The target is a nucleotidyltransferase from Bacteroidales.

Target sequence: MSERDSIIQHLIEALPAFPIKKAWLFGSYAEGTATKDSDVDLLVTYDNEENISLFTIGGIISNLSDIIGKAVDIVEEDCLLPFARKSVDATKILIYERST

Starting nanobody, numbered sequentially along the chain: DVQLVESGGGLVQPGGSLRLSCAASGRTFSDLDMGWFRQAPGKAREFVVAITRSGTTLDAVSLEGRFTISRDNAKNTVYLQINSLRPEDTAVYYCASEESEPVDDDGDKTFTTYWGQGTLVTVSS

Predicted complex (target, then binder):
Amino acid sequence: MSERDSIIQHLIEALPAFPIKKAWLFGSYAEGTATKDSDVDLLVTYDNEENISLFTIGGIISNLSDIIGKAVDIVEEDCLLPFARKSVDATKILIYERST
Amino acid sequence: DVQLVESGGGLVQPGGSLRLSCAASGRTFSDLDMGWFRQAPGKAREFVVAITRSGTTLDAVSLEGRFTISRDNAKNTVYLQINSLRPEDTAVYYCASEESEPVDDDGDKTFTTYWGQGTLVTVSS
Repeated sequence: MSERDSIIQHLIEALPAFPIKKAWLFGSYAEGTATKDSDVDLLVTYDNEENISLFTIGGIISNLSDIIGKAVDIVEEDCLLPFARKSVDATKILIYERST
Repeated sequence: DVQLVESGGGLVQPGGSLRLSCAASGRTFSDLDMGWFRQAPGKAREFVVAITRSGTTLDAVSLEGRFTISRDNAKNTVYLQINSLRPEDTAVYYCASEESEPVDDDGDKTFTTYWGQGTLVTVSS
């Protein structure tokens, strides 16, 4: 069982408690280049944007980081810059999608 | 601009409870997202709890549900109920508000954060 697989399992168990509709792993953990000091990068969509503020986003980041024991960064899918999109789309891994 | 004034801090015994208030002015309060943060001596400011304008809340899991936010739009006030106080909860508690507006020149949203001056909570040992 790899560190990446362990991180993904912890995220799958934690993400349902947050107002997140879809989450992808991207960055070094998705690409297989992570070190022990690497952040966990998540690309997300939210269930309902009217239930989200910057304080909510900061709280989700803080809570996920505490749960998995690593720094977590969140990027919203529609905020991903065009120059990054090709690279992220090529390597991202869907890890969570709310069924309804 | 939004002005925020916290009150209700003070000295409390471990295991006690305290309610902080934050009065907001300068904008339509029902359009503001609100939050509470804290800063202990020598530490970075950390997230405690937030409430959106629609009333959805999120708290820091490390605080074990001891901190509850609520809002009263009629009084332009947000509250922080703190239960089961511990010495490590000693900090200056800050109210914060967030206002978002679209920036029309390339469609990006902008966010403005306003902070209060803080209120000190001291939990005696």

All structures and outcomes here are a model's predictions, and none has been verified by measurement.

## Step 1: Position 98

Q: Binder Glu98, in CDR3, lies against target Ser53, Leu54 and Phe55 and hydrogen-bonds to that leucine's backbone. How would you describe the impact of glutamate 98 to leucine on binding?

A: Negative, the model predicts, so the starting design remains the running best. The variant cannot be placed reliably on the target. Leucine's side chain cannot form the hydrogen bond, which may explain the loss.

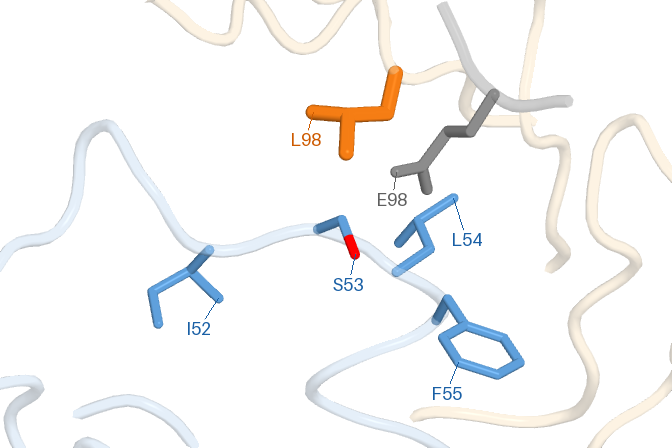
Glutamate 98 to leucine, with the old side chain gray, the new one orange, and target Ile52, Ser53, Leu54 and Phe55 blue. Each close-up shows one of several predicted models, with close polar atoms joined by dashes; the text goes by what most predictions agree on, which may be fewer bonds.

## Step 2: Position 33

Q: Binder Asp33, in CDR1, rests against target Ser53. How would aspartate 33 to histidine change the interaction with the target?

A: It is predicted to strengthen it, and His33 joins the running best. The contact is still with target Ser53. A larger, mostly neutral ring may suit this loop better than a carboxylate, which is costly to shield from water.

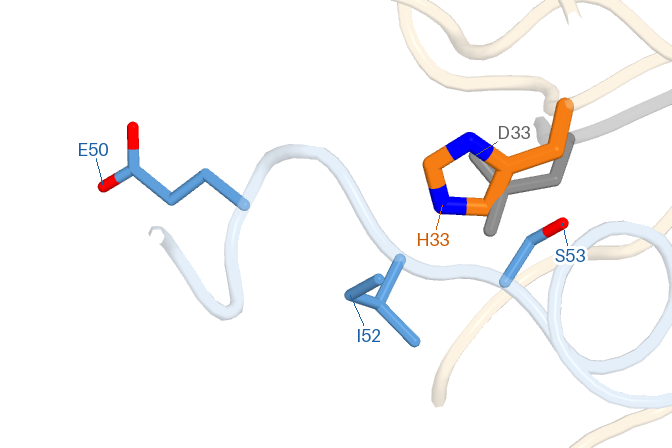
Aspartate 33 to histidine, beside target Glu50, Ile52 and Ser53.

## Step 3: Position 54

Q: Binder Ser54, in CDR2, hydrogen-bonds to target Asn51. Briefly: serine 54 to aspartate and binding?

A: Essentially no predicted effect, so serine stays. Asp54 touches target Asn51 and shares a backbone hydrogen bond with it, while binder Thr52 gains a hydrogen bond to the same residue. One polar arrangement seems about as good as the other.

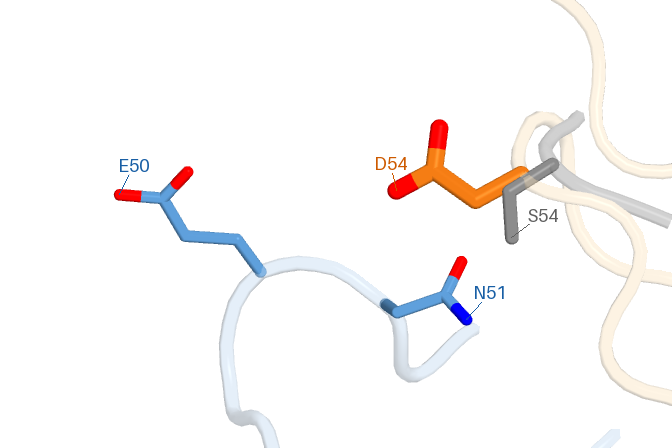
Serine 54 to aspartate, beside target Glu50 and Asn51.

## Step 4: Position 52

Q: Binder Thr52, in CDR2, sits against target Asn51. Does threonine 52 to serine compromise binding relative to the running best?

A: No, it is predicted to roughly match it, and threonine stays. Serine still contacts target Asn51, suggesting that threonine's extra methyl group matters little in this particular design.

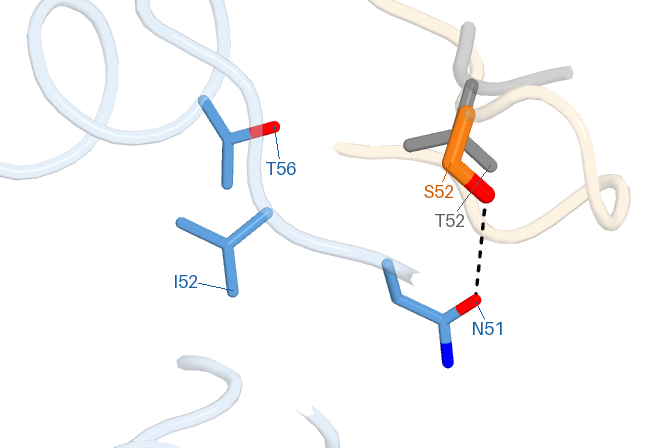
Threonine 52 to serine, near target Asn51, Ile52 and Thr56.

## Step 5: Position 31

Q: Binder Asp31, in CDR1, makes no consistent contact with the target. What do you predict for complex formation after aspartate 31 to alanine?

A: Complex formation is predicted to be favored, and Ala31 is carried forward. Alanine makes no lasting contact either, so contacts do not explain the gain. An indirect effect of charge or loop shape is possible.

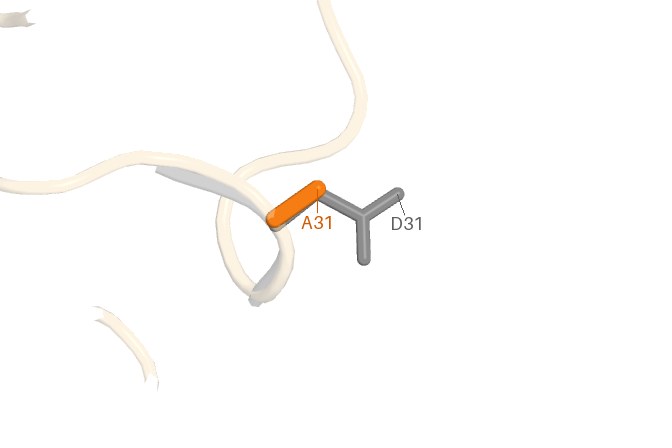
Aspartate 31 to alanine, with no target residue near enough to draw.

## Step 6: Position 52

Q: With Ala31 now in the binder, its Thr52 still touches target Asn51. Verdict on threonine 52 to serine in this setting?

A: Strongly detrimental in the model, so threonine stays. Ser52 keeps the contact, but binder Val61 loses touch with target Ile67. The local contacts do not explain the contrast with step 4, which warns that a mutation tolerated in one design may be costly in another.

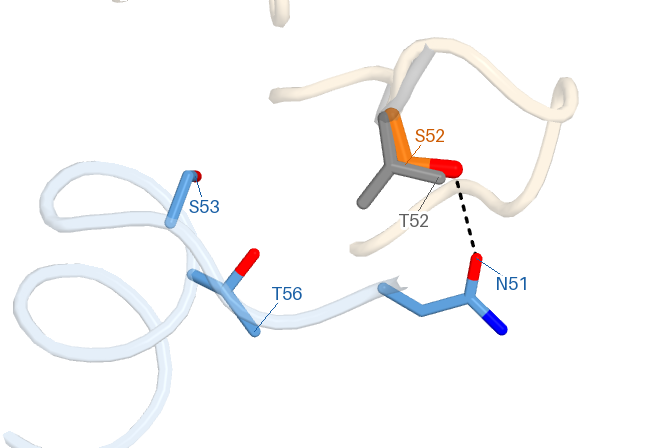
Threonine 52 to serine, near target Asn51, Ser53 and Thr56.

## Step 7: Positions 59 and 97

Q: Binder Asp59, in CDR2, shares a backbone hydrogen bond with target Asn63, and binder Ser97, in CDR3, grazes target Phe55. How would you describe the joint impact of aspartate 59 to histidine and serine 97 to tryptophan?

A: Very negative, by prediction, and neither is kept. No dependable binding arrangement emerges. Bulky tryptophan may crowd the area around target Phe55, but either mutation could be responsible.

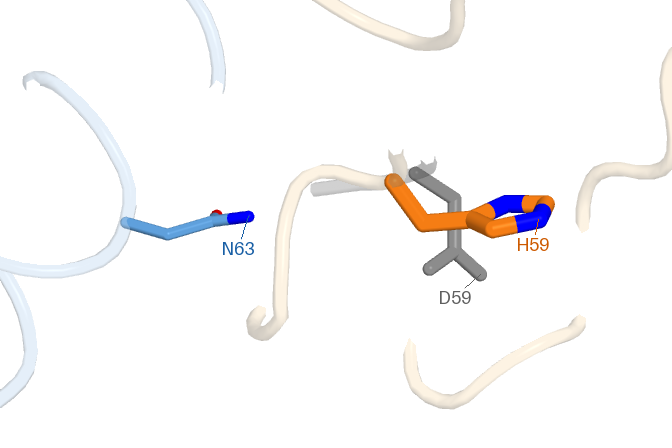
Aspartate 59 to histidine near target Asn63, with the variant overlaid on the earlier design's pose.

## Step 8: Position 58

Q: Binder Leu58, in CDR2, nestles against target Phe18, Thr56, Gly59 and Ile60. How would leucine 58 to histidine change the interaction?

A: It is expected to weaken it greatly, so leucine stays. The model cannot settle on a complex. This largely nonpolar patch probably suits a branched hydrocarbon better than a polar ring.

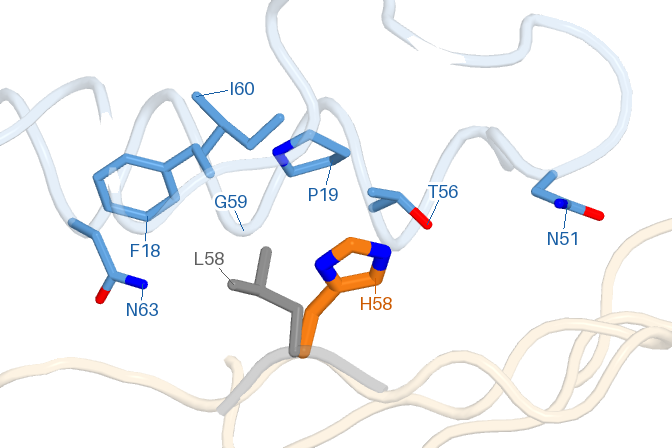
Leucine 58 to histidine, overlaid on the earlier pose near target Phe18, Thr56, Gly59 and Ile60.

## Step 9: Position 33

Q: Binder His33 contacts target Ser53. Briefly: histidine 33 back to aspartate and binding?

A: Impairs it, the model predicts, so histidine stays. Asp33 still touches target Ser53, but binder Glu98 no longer does, while binder Thr56 gains a hydrogen bond to target Asn51. The result agrees with step 2, again suggesting that the ring fits better than the carboxylate.

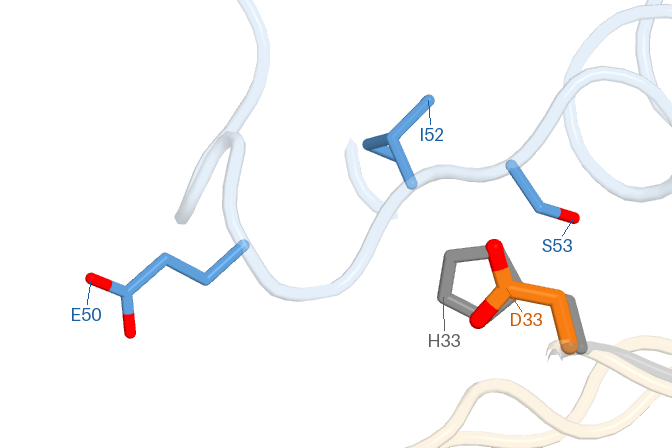
Histidine 33 to aspartate, beside target Glu50, Ile52 and Ser53.

## Step 10: Positions 52 and 54

Q: Binder Thr52 touches target Asn51, and binder Ser54 hydrogen-bonds to it. Do threonine 52 to tyrosine and serine 54 to glutamine together compromise binding?

A: Yes, they are predicted to compromise it severely, and both are dropped. The binder's placement becomes uncertain. Larger side chains may overcrowd this target loop, though their separate effects are unknown.

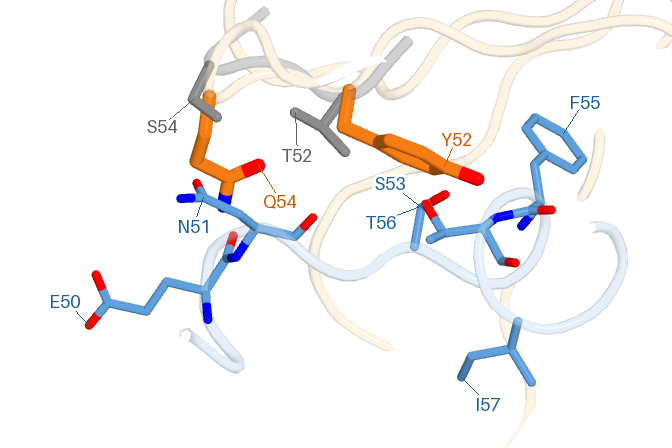
Threonine 52 to tyrosine and serine 54 to glutamine, overlaid on the earlier pose near target Glu50, Asn51, Ser53 and Thr56.

## Step 11: Positions 33 and 56

Q: Binder His33 lies against target Ser53, while binder Thr56, in CDR2, only brushes target Asn51. What do you predict for histidine 33 to glycine with threonine 56 to asparagine?

A: Complex formation is predicted to be disfavored, and the running best stands. Asn56 contacts and hydrogen-bonds to target Asn51, but Gly33 merely skims target Ser53 and Phe55, and binder Phe111 loses contact with target Leu54. Removing the ring may outweigh the new bond, although neither mutation is tested alone.

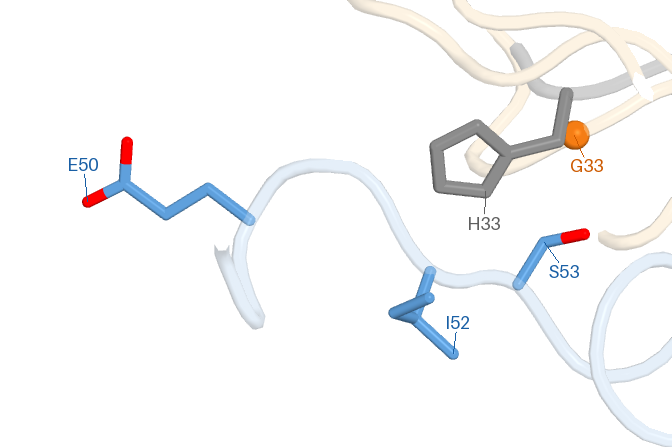
Histidine 33 to glycine, beside target Glu50, Ile52 and Ser53.

## Step 12: Position 35

Q: Binder Gly35, in CDR1, only just reaches target Phe55. Verdict on glycine 35 to leucine?

A: Highly detrimental, by prediction, so glycine stays. No convincing complex is found. Leucine is probably too large for the space beside the target's aromatic ring.

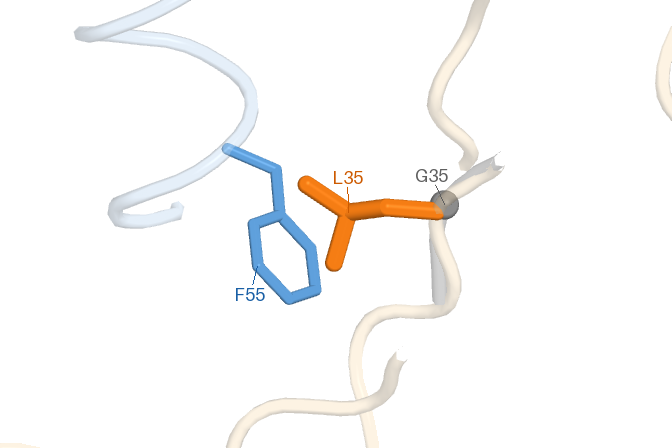
Glycine 35 to leucine, overlaid on the earlier pose beside target Phe55.

## Step 13: Position 35

Q: Binder Gly35 still makes only glancing contact with target Phe55. How would you describe the impact of glycine 35 to alanine on binding?

A: Positive, the model predicts, and Ala35 enters the running best. Alanine now rests against target Phe55. Its single methyl group likely fills a small gap that leucine would overfill. The gain comes despite binder Glu98 losing contact with target Ser53.

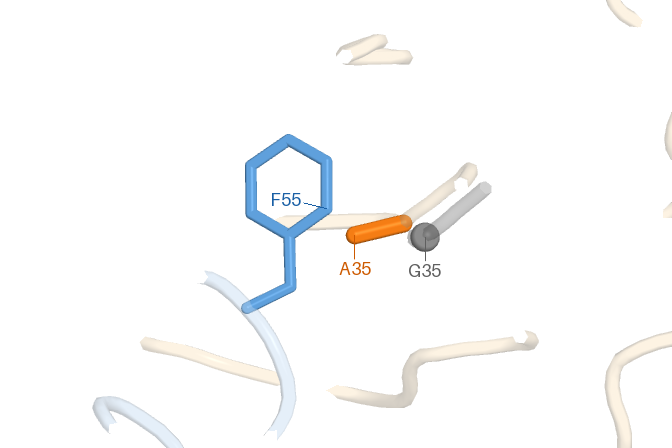
Glycine 35 to alanine, beside target Phe55.

## Step 14: Position 58

Q: Binder Leu58 touches target Phe18 and the target's helical Thr56, Gly59 and Ile60. How would leucine 58 to tyrosine change the interaction?

A: It is predicted to weaken it sharply, and leucine is retained. The variant has no reliable docking position. Together with step 8, this suggests that the patch poorly accommodates flat rings bearing polar groups.

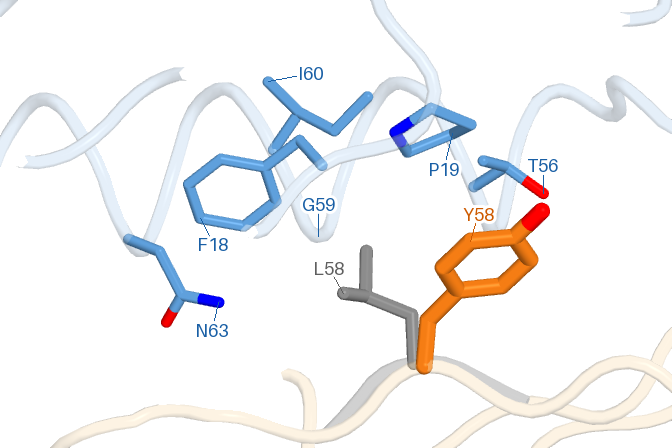
Leucine 58 to tyrosine, near target Phe18, Thr56, Gly59 and Ile60.

## Step 15: Positions 54 and 111

Q: Binder Ser54 hydrogen-bonds to target Asn51, and binder Phe111, in CDR3, leans on target Leu54. Briefly: serine 54 to leucine plus phenylalanine 111 to lysine, and binding?

A: Improves it in the model, and both are carried forward. Binder Leu54 lies against target Asn51, while Lys111 only grazes target Ile52 and Leu54. Binder Thr52 gains a hydrogen bond to target Asn51, and binder Thr56 stops packing against that residue. Leucine may cover the loop while Thr52 supplies the polar partner, but the credit cannot be assigned to either mutation.

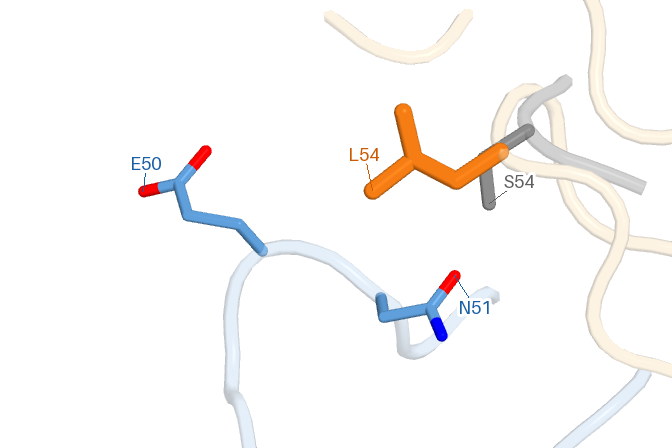
Serine 54 to leucine, beside target Glu50 and Asn51.

## Step 16: Positions 52 and 97

Q: Binder Thr52 now both touches and hydrogen-bonds to target Asn51, and binder Ser97 skims target Phe55. Do threonine 52 to serine and serine 97 to arginine compromise binding relative to the running best?

A: Yes, they are predicted to, and neither is kept. Ser52 retains only the hydrogen bond, and Arg97 hardly reaches target Phe55. Binder His33 gains contacts with target Asn51 and Phe55, and binder Arg53 forms a salt bridge with target Glu50. However, binder Ala50 and Leu58 lose contact with target Phe55 and Ile60, respectively. That lost nonpolar packing may outweigh the gains, whichever mutation causes it.

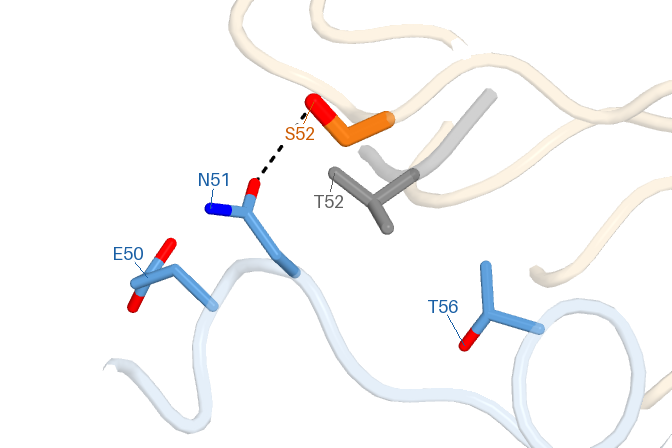
Threonine 52 to serine, near target Glu50, Asn51 and Thr56.

## Step 17: Position 54

Q: Binder Leu54 rests against target Asn51. What do you predict for complex formation after leucine 54 to aspartate?

A: It is predicted to be disfavored, so leucine stays. Asp54 keeps the contact and binder Glu98 regains target Ser53, so contacts alone do not explain the decline. Since aspartate roughly matches serine in step 3, leucine's nonpolar surface may offer something both lack.

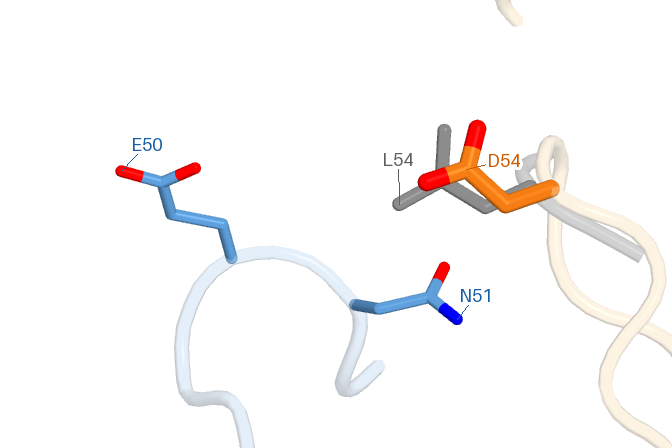
Leucine 54 to aspartate, beside target Glu50 and Asn51.

## The overall best

The design from step 15 is the overall best, predicted to bind far better than the start and with a confidently modelled interface. It carries aspartate 31 to alanine, aspartate 33 to histidine, glycine 35 to alanine, serine 54 to leucine and phenylalanine 111 to lysine.

Final sequence: DVQLVESGGGLVQPGGSLRLSCAASGRTFSALHMAWFRQAPGKAREFVVAITRLGTTLDAVSLEGRFTISRDNAKNTVYLQINSLRPEDTAVYYCASEESEPVDDDGDKTKTTYWGQGTLVTVSS

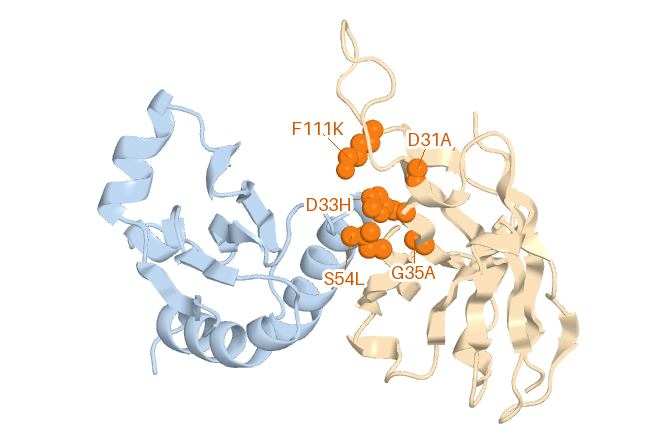
The final complex, with the target pale blue, the binder pale orange, and side chains that differ from the start as orange spheres.

## What this target wants

The predictions favor a close, largely nonpolar fit around target Phe55, provided by binder Ala35, Phe37, Ala50, Ala96, Glu98 and Thr113. Binder position 35 does best with alanine, and position 98 prefers glutamate, which hydrogen-bonds to the target's backbone, over leucine.

Further along the target's helix, they favor the branched, aliphatic Leu58 of the binder. Nearby, binder Phe47 meets target Gly59, and binder Asp59 and Val61 share backbone hydrogen bonds with target Asn63, though none of these three is mutated alone.

Against the target loop holding Asn51 and Ser53, they favor a binder with histidine's ring at 33, small, hydrogen-bonding threonine at 52 and nonpolar leucine at 54. Binder Ala31 helps without consistent contact, while Lys111 is supported only as part of a pair.

The predictions argue against histidine or tyrosine at binder position 58, leucine at 35, aspartate at 31 or 33 and, once Ala31 is present, serine at 52. Large side chains at 52 and 97 also look risky, although that evidence comes only from paired mutations.